Replacements in a minibinder against NinB

The binder covered a surface of helices, a short strand and loops on the NinB protein from unclassified Caudoviricetes, where aromatic side chains lay among charged ones. The starting design was a 94-residue minibinder with three helices. All structures and binding outcomes described here came from computation, and none was measured.

Target sequence: MAKKQFQLSRASLKYCIDILTSIVKDDGVFNIEISEWRDRGTDAQRRTYWMWMGEIAQWAIARGLTQEVWSGGKRILVKEWDKDFAHEFVMRYFYPKNEDGSRKSLTTILKDKGDMCHLLDQLVPWCADKGIFLTIPQKHYYWEHRNEQGS

Starting binder sequence: MSKLEERMKRFNNAFNFIKYLIEEGIGGSPEMDKLIDEALELLKKILEKFDKGEVPSEEELEAYFEADDKVEKKFHELRASGKLKKYKKKRRLQ

Modelled complex:
């Protein structure tokens, strides 16, 4: 049985009770987790981010920037930037390492729509300073609803 | 991924970041510049070994990683406080 998620509020309380009643009718023991509701980062925000990583990589390619890969005591590869390298660069530029030494991940940022908005907002002027003019999605949910959600 | 592969991935990531800092001329404080210079000294020794077809020792890699960590920590401190600067004249990795 896949995880079920639903919003619990004064308005939805009866609906939630009906769902729970239905679940327990079929015999079983279940875990329930309740946490404050947060807007999660959207698929549109994730797709915008990765499109922008591609645009940063193309900018780097156009300027002849490369990444160098070393292994076994030899330089194995001098290659063009790609979106994965751009992504690693952006994470290192904007976020210090976690206390355990690991790199901040996009998955962690996507857990909160506001954190993802903040990252995207930082990228626009940072790129513009380098002469990178990111493509702003015409119908990106993040841009259309950003000021409506309490900022 | 083997231990060696993980360490080389970390080396490659650190190398390309310090390369970026140098190429963009990012520094702007005596402490930041000193940390960058210390990391560069260690990096040059490692690259010299690579040119000879040699593999740097675990101790050499750890020293570079520690220097890189100091540079990154200072970079984020300066960036957070609005004190990150760019120089007009760029250093070169040679």
């Amino acid at each position: 049985m896949a995880k079920k998620q639903f919003q619990l509020s004064r308005a939805s309380l009866k609906y939630c009770i009906d769902i729970l009643t239905s679940i327990v009718k079929d015999d079983g023991v279940f875990n329930i987790e309740i946490s404050e509701w947060r807007d999660r980062g959207t698929d549109a925000q994730r797709r915008t981010y990765w499109m922008w990583m591609g645009e940063i990589a193309q900018w780097a390619i156009a300027r002849g920037l490369t990444q160098e890969v070393w292994s076994g005591g030899k330089r194995i590869l001098v290659k063009e930037w790609d979106k994965d390298f751009a992504h690693e660069f952006v994470m290192r530029y904007f976020y210090p390492k976690n206390e355990d030494g690991s790199r901040k991940s996009l998955t962690t940022i996507l857990k909160d729509k506001g954190d993802m908005c903040h990252l995207l907002d930082q990228l626009v002027p940072w790129c513009a300073d380098k002469g990178i003019f990111l493509t702003i999605p015409q119908k990106h949910y993040y841009w259309e609803h950003r000021n409506e959600q309490g900022s | 991924m083997s231990k060696l592969e993980e360490r080389m991935k970390r080396f490659n990531n650190a190398f390309n970041f310090i390369k970026y800092l140098i190429e963009e001329g990012i520094g702007g404080s005596p402490e930041m510049d000193k940390l960058i210079d210390e990391a560069l000294e260690l990096l040059k020794k490692i690259l010299e070994k690579f040119d000879k077809g040699e593999v740097p020792s675990e101790e050499e890699l750890e020293a570079y990683f520690e220097a890189d960590d100091k540079v990154e920590k200072k970079f984020h401190e300066l960036r957070a406080s609005g004190k990150l600067k760019k120089y007009k004249k760029k250093r070169r990795l040679q």

At the start, binder helix 1 ran along target residues Q67 to W70 and across F85, F89, R92 and Y93. Helix 2 touched target W70, and helix 3 lay against the target stretch from R92 to K97. This design was the first running best.

1. F17Q with F75K seemed to diminish predicted affinity. In binder helix 1, F17 had rested on target F89 and R92, and the glutamine kept both while also reaching Y93. In helix 3, K75 lay against target Y93 as F75 had, and added a hydrogen bond to its backbone. Elsewhere, binder E24 gained a salt bridge to target R63, while binder E72 and H76 lost contacts with target K97 and the Y95 backbone, respectively. Polar side chains probably covered this aromatic patch less well than phenylalanine, though neither replacement was tested alone. The pair was dropped.

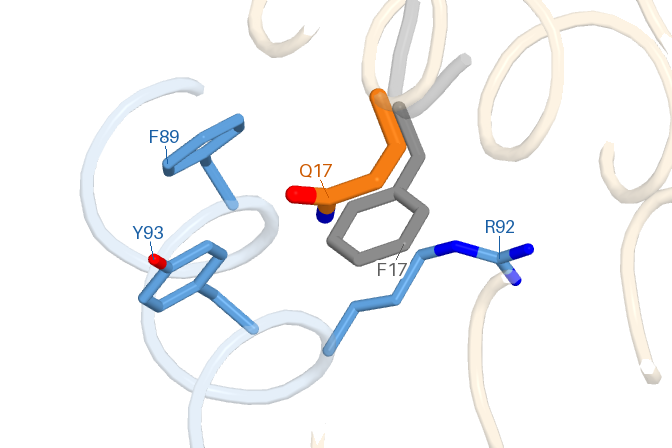
F17Q beside target F89, R92 and Y93, with the old side chain in gray, the new one in orange and target residues in blue. In every panel, a dashed line is a polar contact in that particular model; the discussion ignores those that don't recur across predictions.

2. Under N13K with H76W, the predicted interface became far weaker, and the pair was discarded. Binder N13, in helix 1, had only grazed target E88 and R92. Binder H76, in helix 3, had nestled against target Y93 through P96 and hydrogen-bonded to the backbone of R92 and Y95. The mutant could not be placed reliably on the target. Tryptophan may have been too bulky for that niche, or the lysine may have been repelled by target R92.

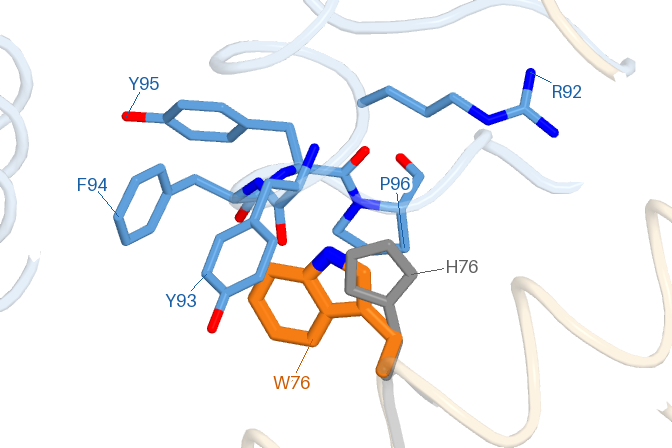
H76W with target R92, Y93, F94, Y95 and P96.

3. Of the running best and the E72Q mutant, the better predicted binder was the running best, by a wide margin. Binder E72, in helix 3, had formed a salt bridge with target R103 and lain against R92 and K97. Glutamine has nearly the same shape but no charge, and with it no dependable binding arrangement emerged. The negative charge was therefore probably what this basic patch required, and E72 stayed.

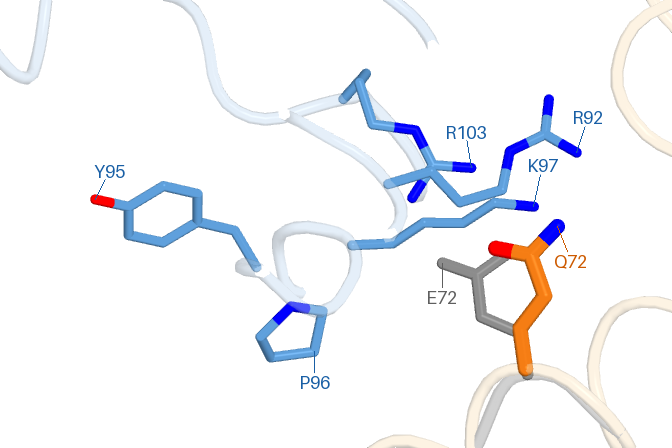
E72Q, laid onto the earlier design's pose, with target R92, K97 and R103.

4. F17W with H76F seemed to leave predicted affinity intact. Binder W17 covered target F89 and R92 just as the phenylalanine had. Binder F76 still fitted against target Y93 through P96, but without the histidine's hydrogen bonds. Binder E72 and R79 gained hydrogen bonds to the target backbone, which may have compensated, although E72 lost its packing against target R92 and K97. With no clear gain, neither replacement was kept.

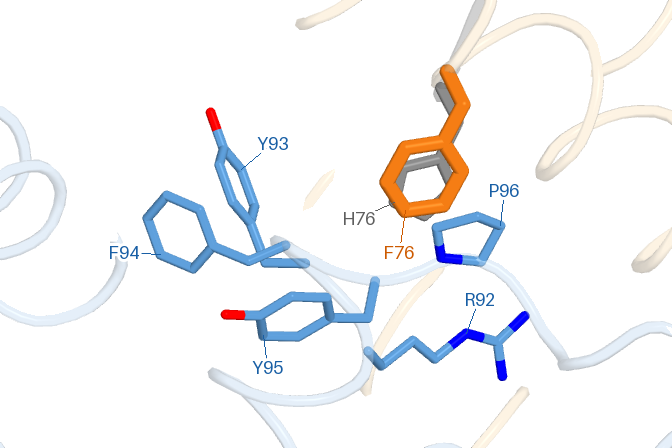
H76F with the target stretch from R92 to P96.

5. Under H76F with R79K, the modelled interface became neither stronger nor weaker, and the running best stood. Binder F76 again kept the packing and gave up the hydrogen bonds, suggesting that the fit of a modest ring mattered more there. A turn further along helix 3, R79 had leaned on target Y93 and F94 and hydrogen-bonded to Q122, whereas the lysine bonded only to the Y93 backbone. Binder E72 traded its packing on target R92 and K97 for a salt bridge and a backbone hydrogen bond with K97.

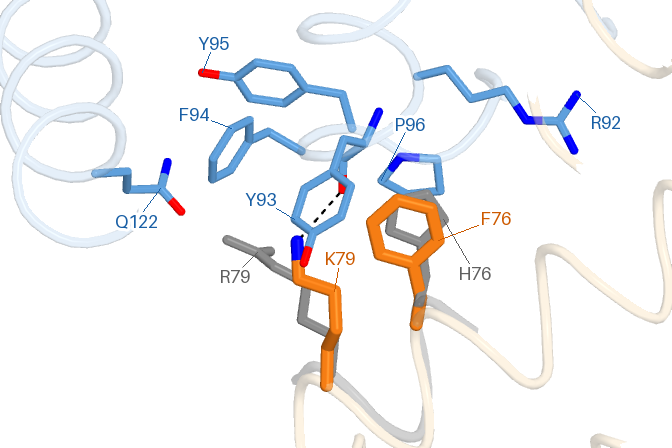
H76F and R79K with target R92 through P96 and Q122.

6. Between the running best and the mutant carrying N13P and M32L, neither was predicted to bind better. Binder P13 settled against target E88, which the asparagine had only brushed, while position 32 in helix 2 made no lasting target contact with either side chain. Binder E72 slipped off target K97, and binder H76 lost its hydrogen bond to target Y95. Proline usually strains a helix, yet this pair showed no net cost. It was not carried forward.

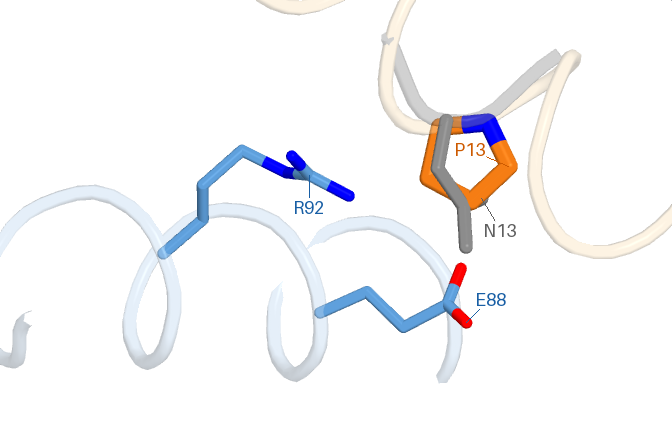
N13P with target E88 and R92.

7. F15Y appeared to leave computed affinity about where it was. Binder F15, in helix 1, had lain against target E68. The tyrosine kept that contact, hydrogen-bonded to E68 and also reached target W70. A hydrogen bond at the surface often does little more than replace one to water, which may be why the added contacts brought no clear benefit. F15 was retained.

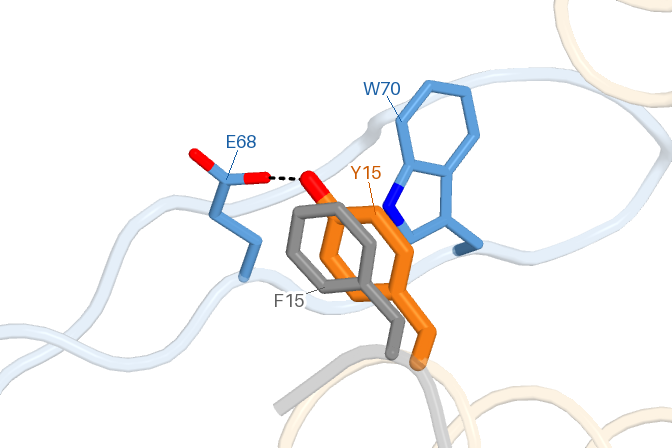
F15Y with target E68 and W70.

8. Under E24F with L47R, the predicted interface became stronger. Binder E24, in helix 1, had scarcely reached target K130, whereas the phenylalanine lay against the hydrophobic target residues W59 and L65. In helix 2, L47 had touched target W70, and the arginine formed a salt bridge with target E68, despite sitting near the like charge of target R75. Both the nonpolar burial and the new charge pair could have helped, and this mutant did not separate them. It became the running best.

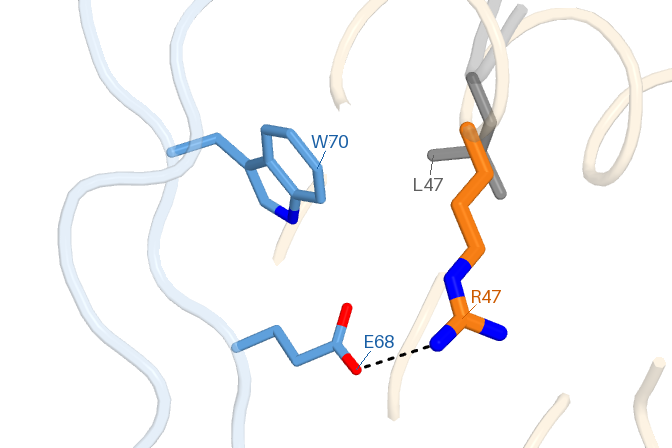
L47R with target E68 and W70.

9. Of the running best and the F17L mutant, neither came out as the better predicted binder. Binder L17 held on to target F89 and R92 and added F85 and E88. Nearby, binder Y20 shifted from target Y93 toward L65, T66 and W81, and binder F11 lost touch with target W70. Taken with the earlier tryptophan and glutamine mutants, this suggested that position 17 accepted hydrophobic side chains of various shapes. F17 stayed.

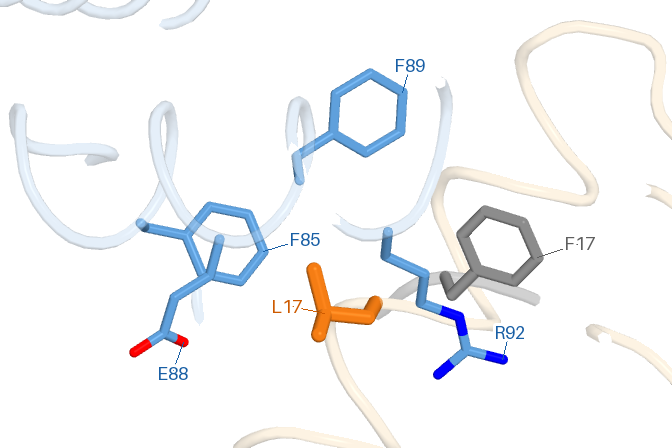
F17L with target F85, E88, F89 and R92.

10. R47E seemed to diminish predicted affinity and was dropped. Binder R47 had paired with target E68, while the glutamate found no stable partner, not even the nearby target R75. Reversing the charge removed the salt bridge and probably introduced repulsion from target E68. This supported arginine over an acid here, without showing how much it had improved on the original leucine.

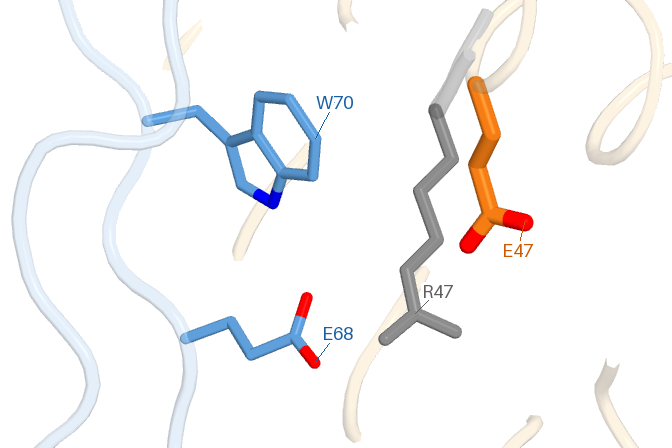
R47E with target E68 and W70.

11. Under K19A, the modelled interface became weaker. In the running best, binder K19 reached from helix 1 to hydrogen-bond with target T66. Alanine, short and nonpolar, made no lasting contact, and neighbouring binder Y20 also came away from target Y93. The lysine probably helped tether the helix beside the target strand, and it was retained.

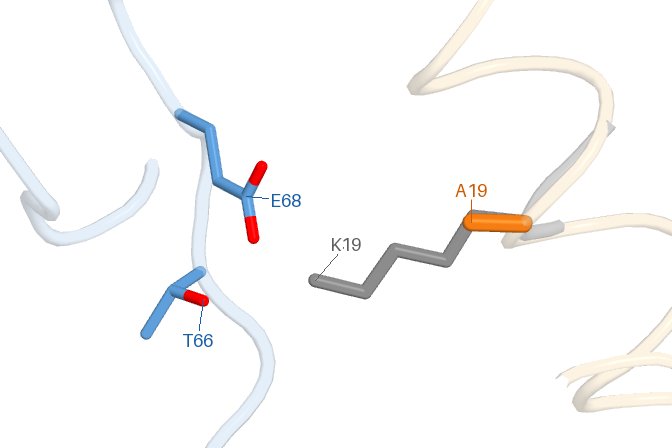
K19A with target T66 and E68.

12. Of the running best and the I26V mutant, the better predicted binder was the mutant. Binder I26, in the loop after helix 1, had made no consistent target contact, and the smaller valine only skimmed target Y93. Binder Y20 left target Y93 and K130 for L65 and W81, gaining a hydrogen bond to the T66 backbone, and binder R47 was no longer close to target R75. A similar Y20 shift had accompanied F17L without benefit, so the contacts did not fully explain the gain. I26V was carried forward.

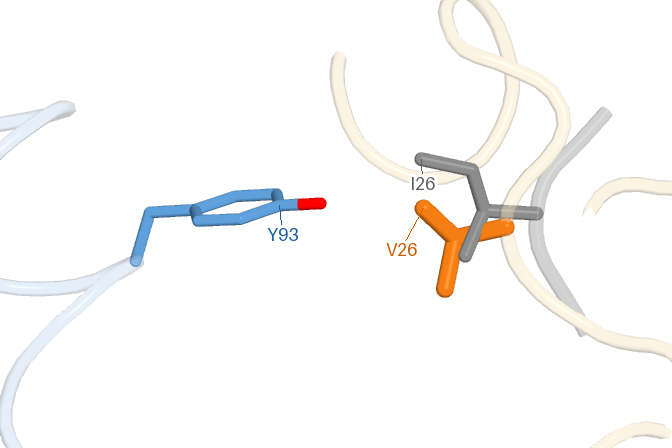
I26V with target Y93.

13. E72K with K86S seemed to diminish predicted affinity sharply, and both were discarded. Binder E72 had formed salt bridges with target R92 and R103, and binder K86, in the loop after helix 3, had paired with target D129. The mutant had no trustworthy placement on the target. Given the result for E72Q, a positive charge facing those arginines was the likely main cause, though losing K86 may have contributed.

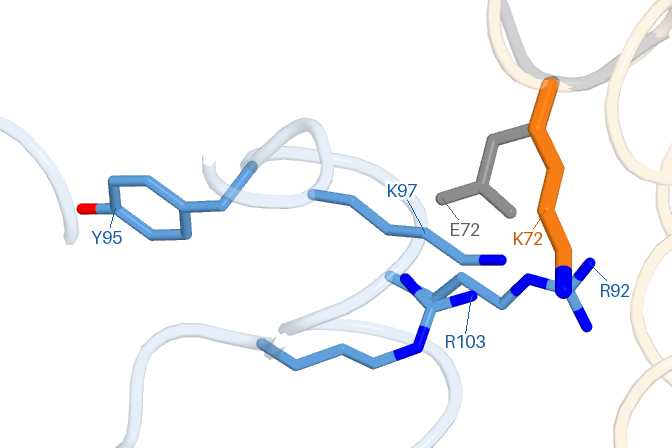
E72K, laid onto the earlier design's pose, with target R92, Y95, K97 and R103.

14. Under G53D with D68E, the computed interface became weaker. Binder G53, in the loop after helix 2, had hydrogen-bonded through its backbone to target K74, which the aspartate hardly touched despite its opposite charge. In helix 3, binder position 68 kept its salt bridge to target R92 with either acid. The loop may have needed a backbone shape that glycine adopts easily, but a cost from D68E could not be excluded. The pair was not kept.

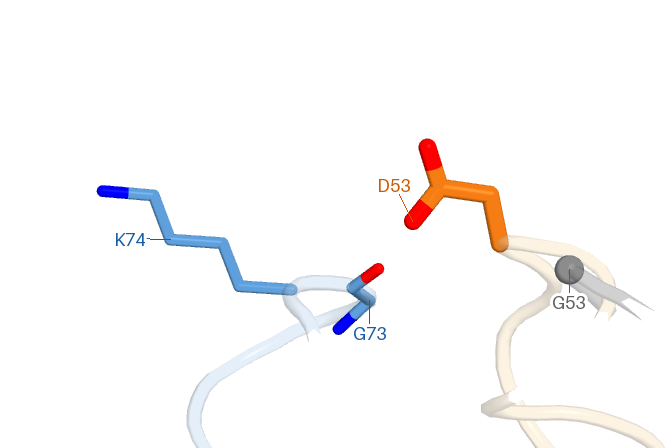
G53D with target G73 and K74.

15. Between the running best and the M32L mutant, the mutant was predicted to bind better, and it was kept. Neither side chain at this helix 2 position had steady contact with the target. Elsewhere, binder F50 gained contact with target I76, and binder R47 lost contact with target W70. These small shifts did not clearly explain the result. Leucine may have adjusted the binder's own packing, but it had brought no gain alongside N13P in an earlier design, so any such benefit depended on the rest of the sequence.

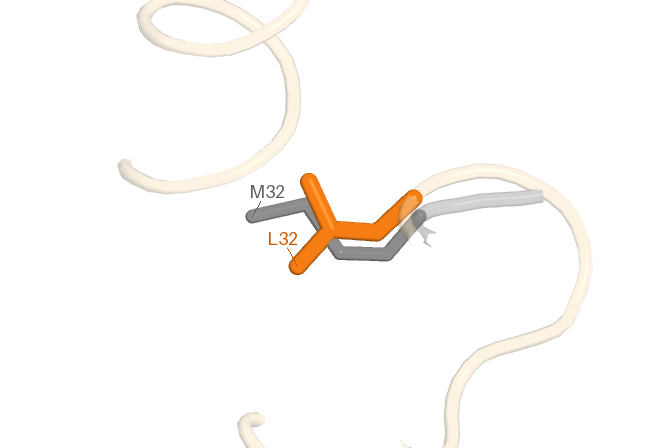
M32L, with no target residue close enough to be drawn.

The overall best design carried E24F, I26V, M32L and L47R. It was predicted to bind far better than the starting design, and its interface was modelled with confidence.

Final binder sequence: MSKLEERMKRFNNAFNFIKYLIEFGVGGSPELDKLIDEALELLKKIREKFDKGEVPSEEELEAYFEADDKVEKKFHELRASGKLKKYKKKRRLQ

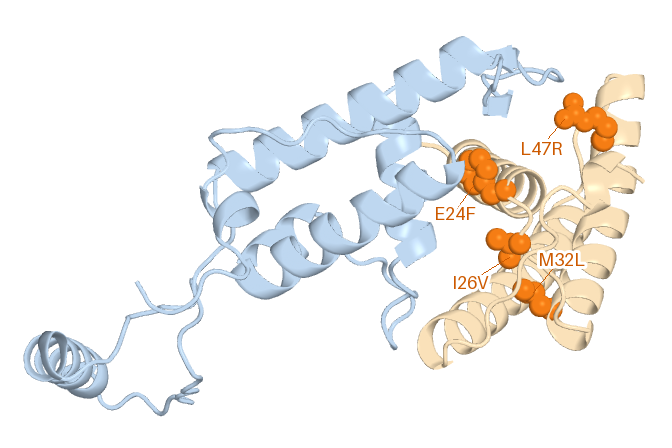
The whole final complex, with the target in pale blue, the binder in pale orange and the side chains that differ from the start as orange spheres.

The predictions most clearly favored an acid at binder position 72, facing target R92 and R103. They also favored hydrophobic cover of the target's aromatic surface: phenylalanine, leucine or tryptophan at binder position 17 against target F89, and histidine or phenylalanine at 76 against target Y93 through P96. Paired replacements further pointed to phenylalanine at binder position 75, against target Y93, and at 24, which finally lay among target W59, W81, F89 and W126.

Along the target strand, the predictions favored lysine at binder position 19 and arginine at 47, near target T66 and E68. Binder N12 and N16 hydrogen-bonded to the target backbone there and binder Y20 packed close by, though these were never varied. At the margins, binder V26 and L32 were preferred, and probably G53. The changes to avoid were neutralizing or reversing the charge at binder position 72, placing an acid at 47 and trimming 19 to alanine. The pairs F17Q with F75K, N13K with H76W, and G53D with D68E were also disfavored, with the share of each replacement unresolved.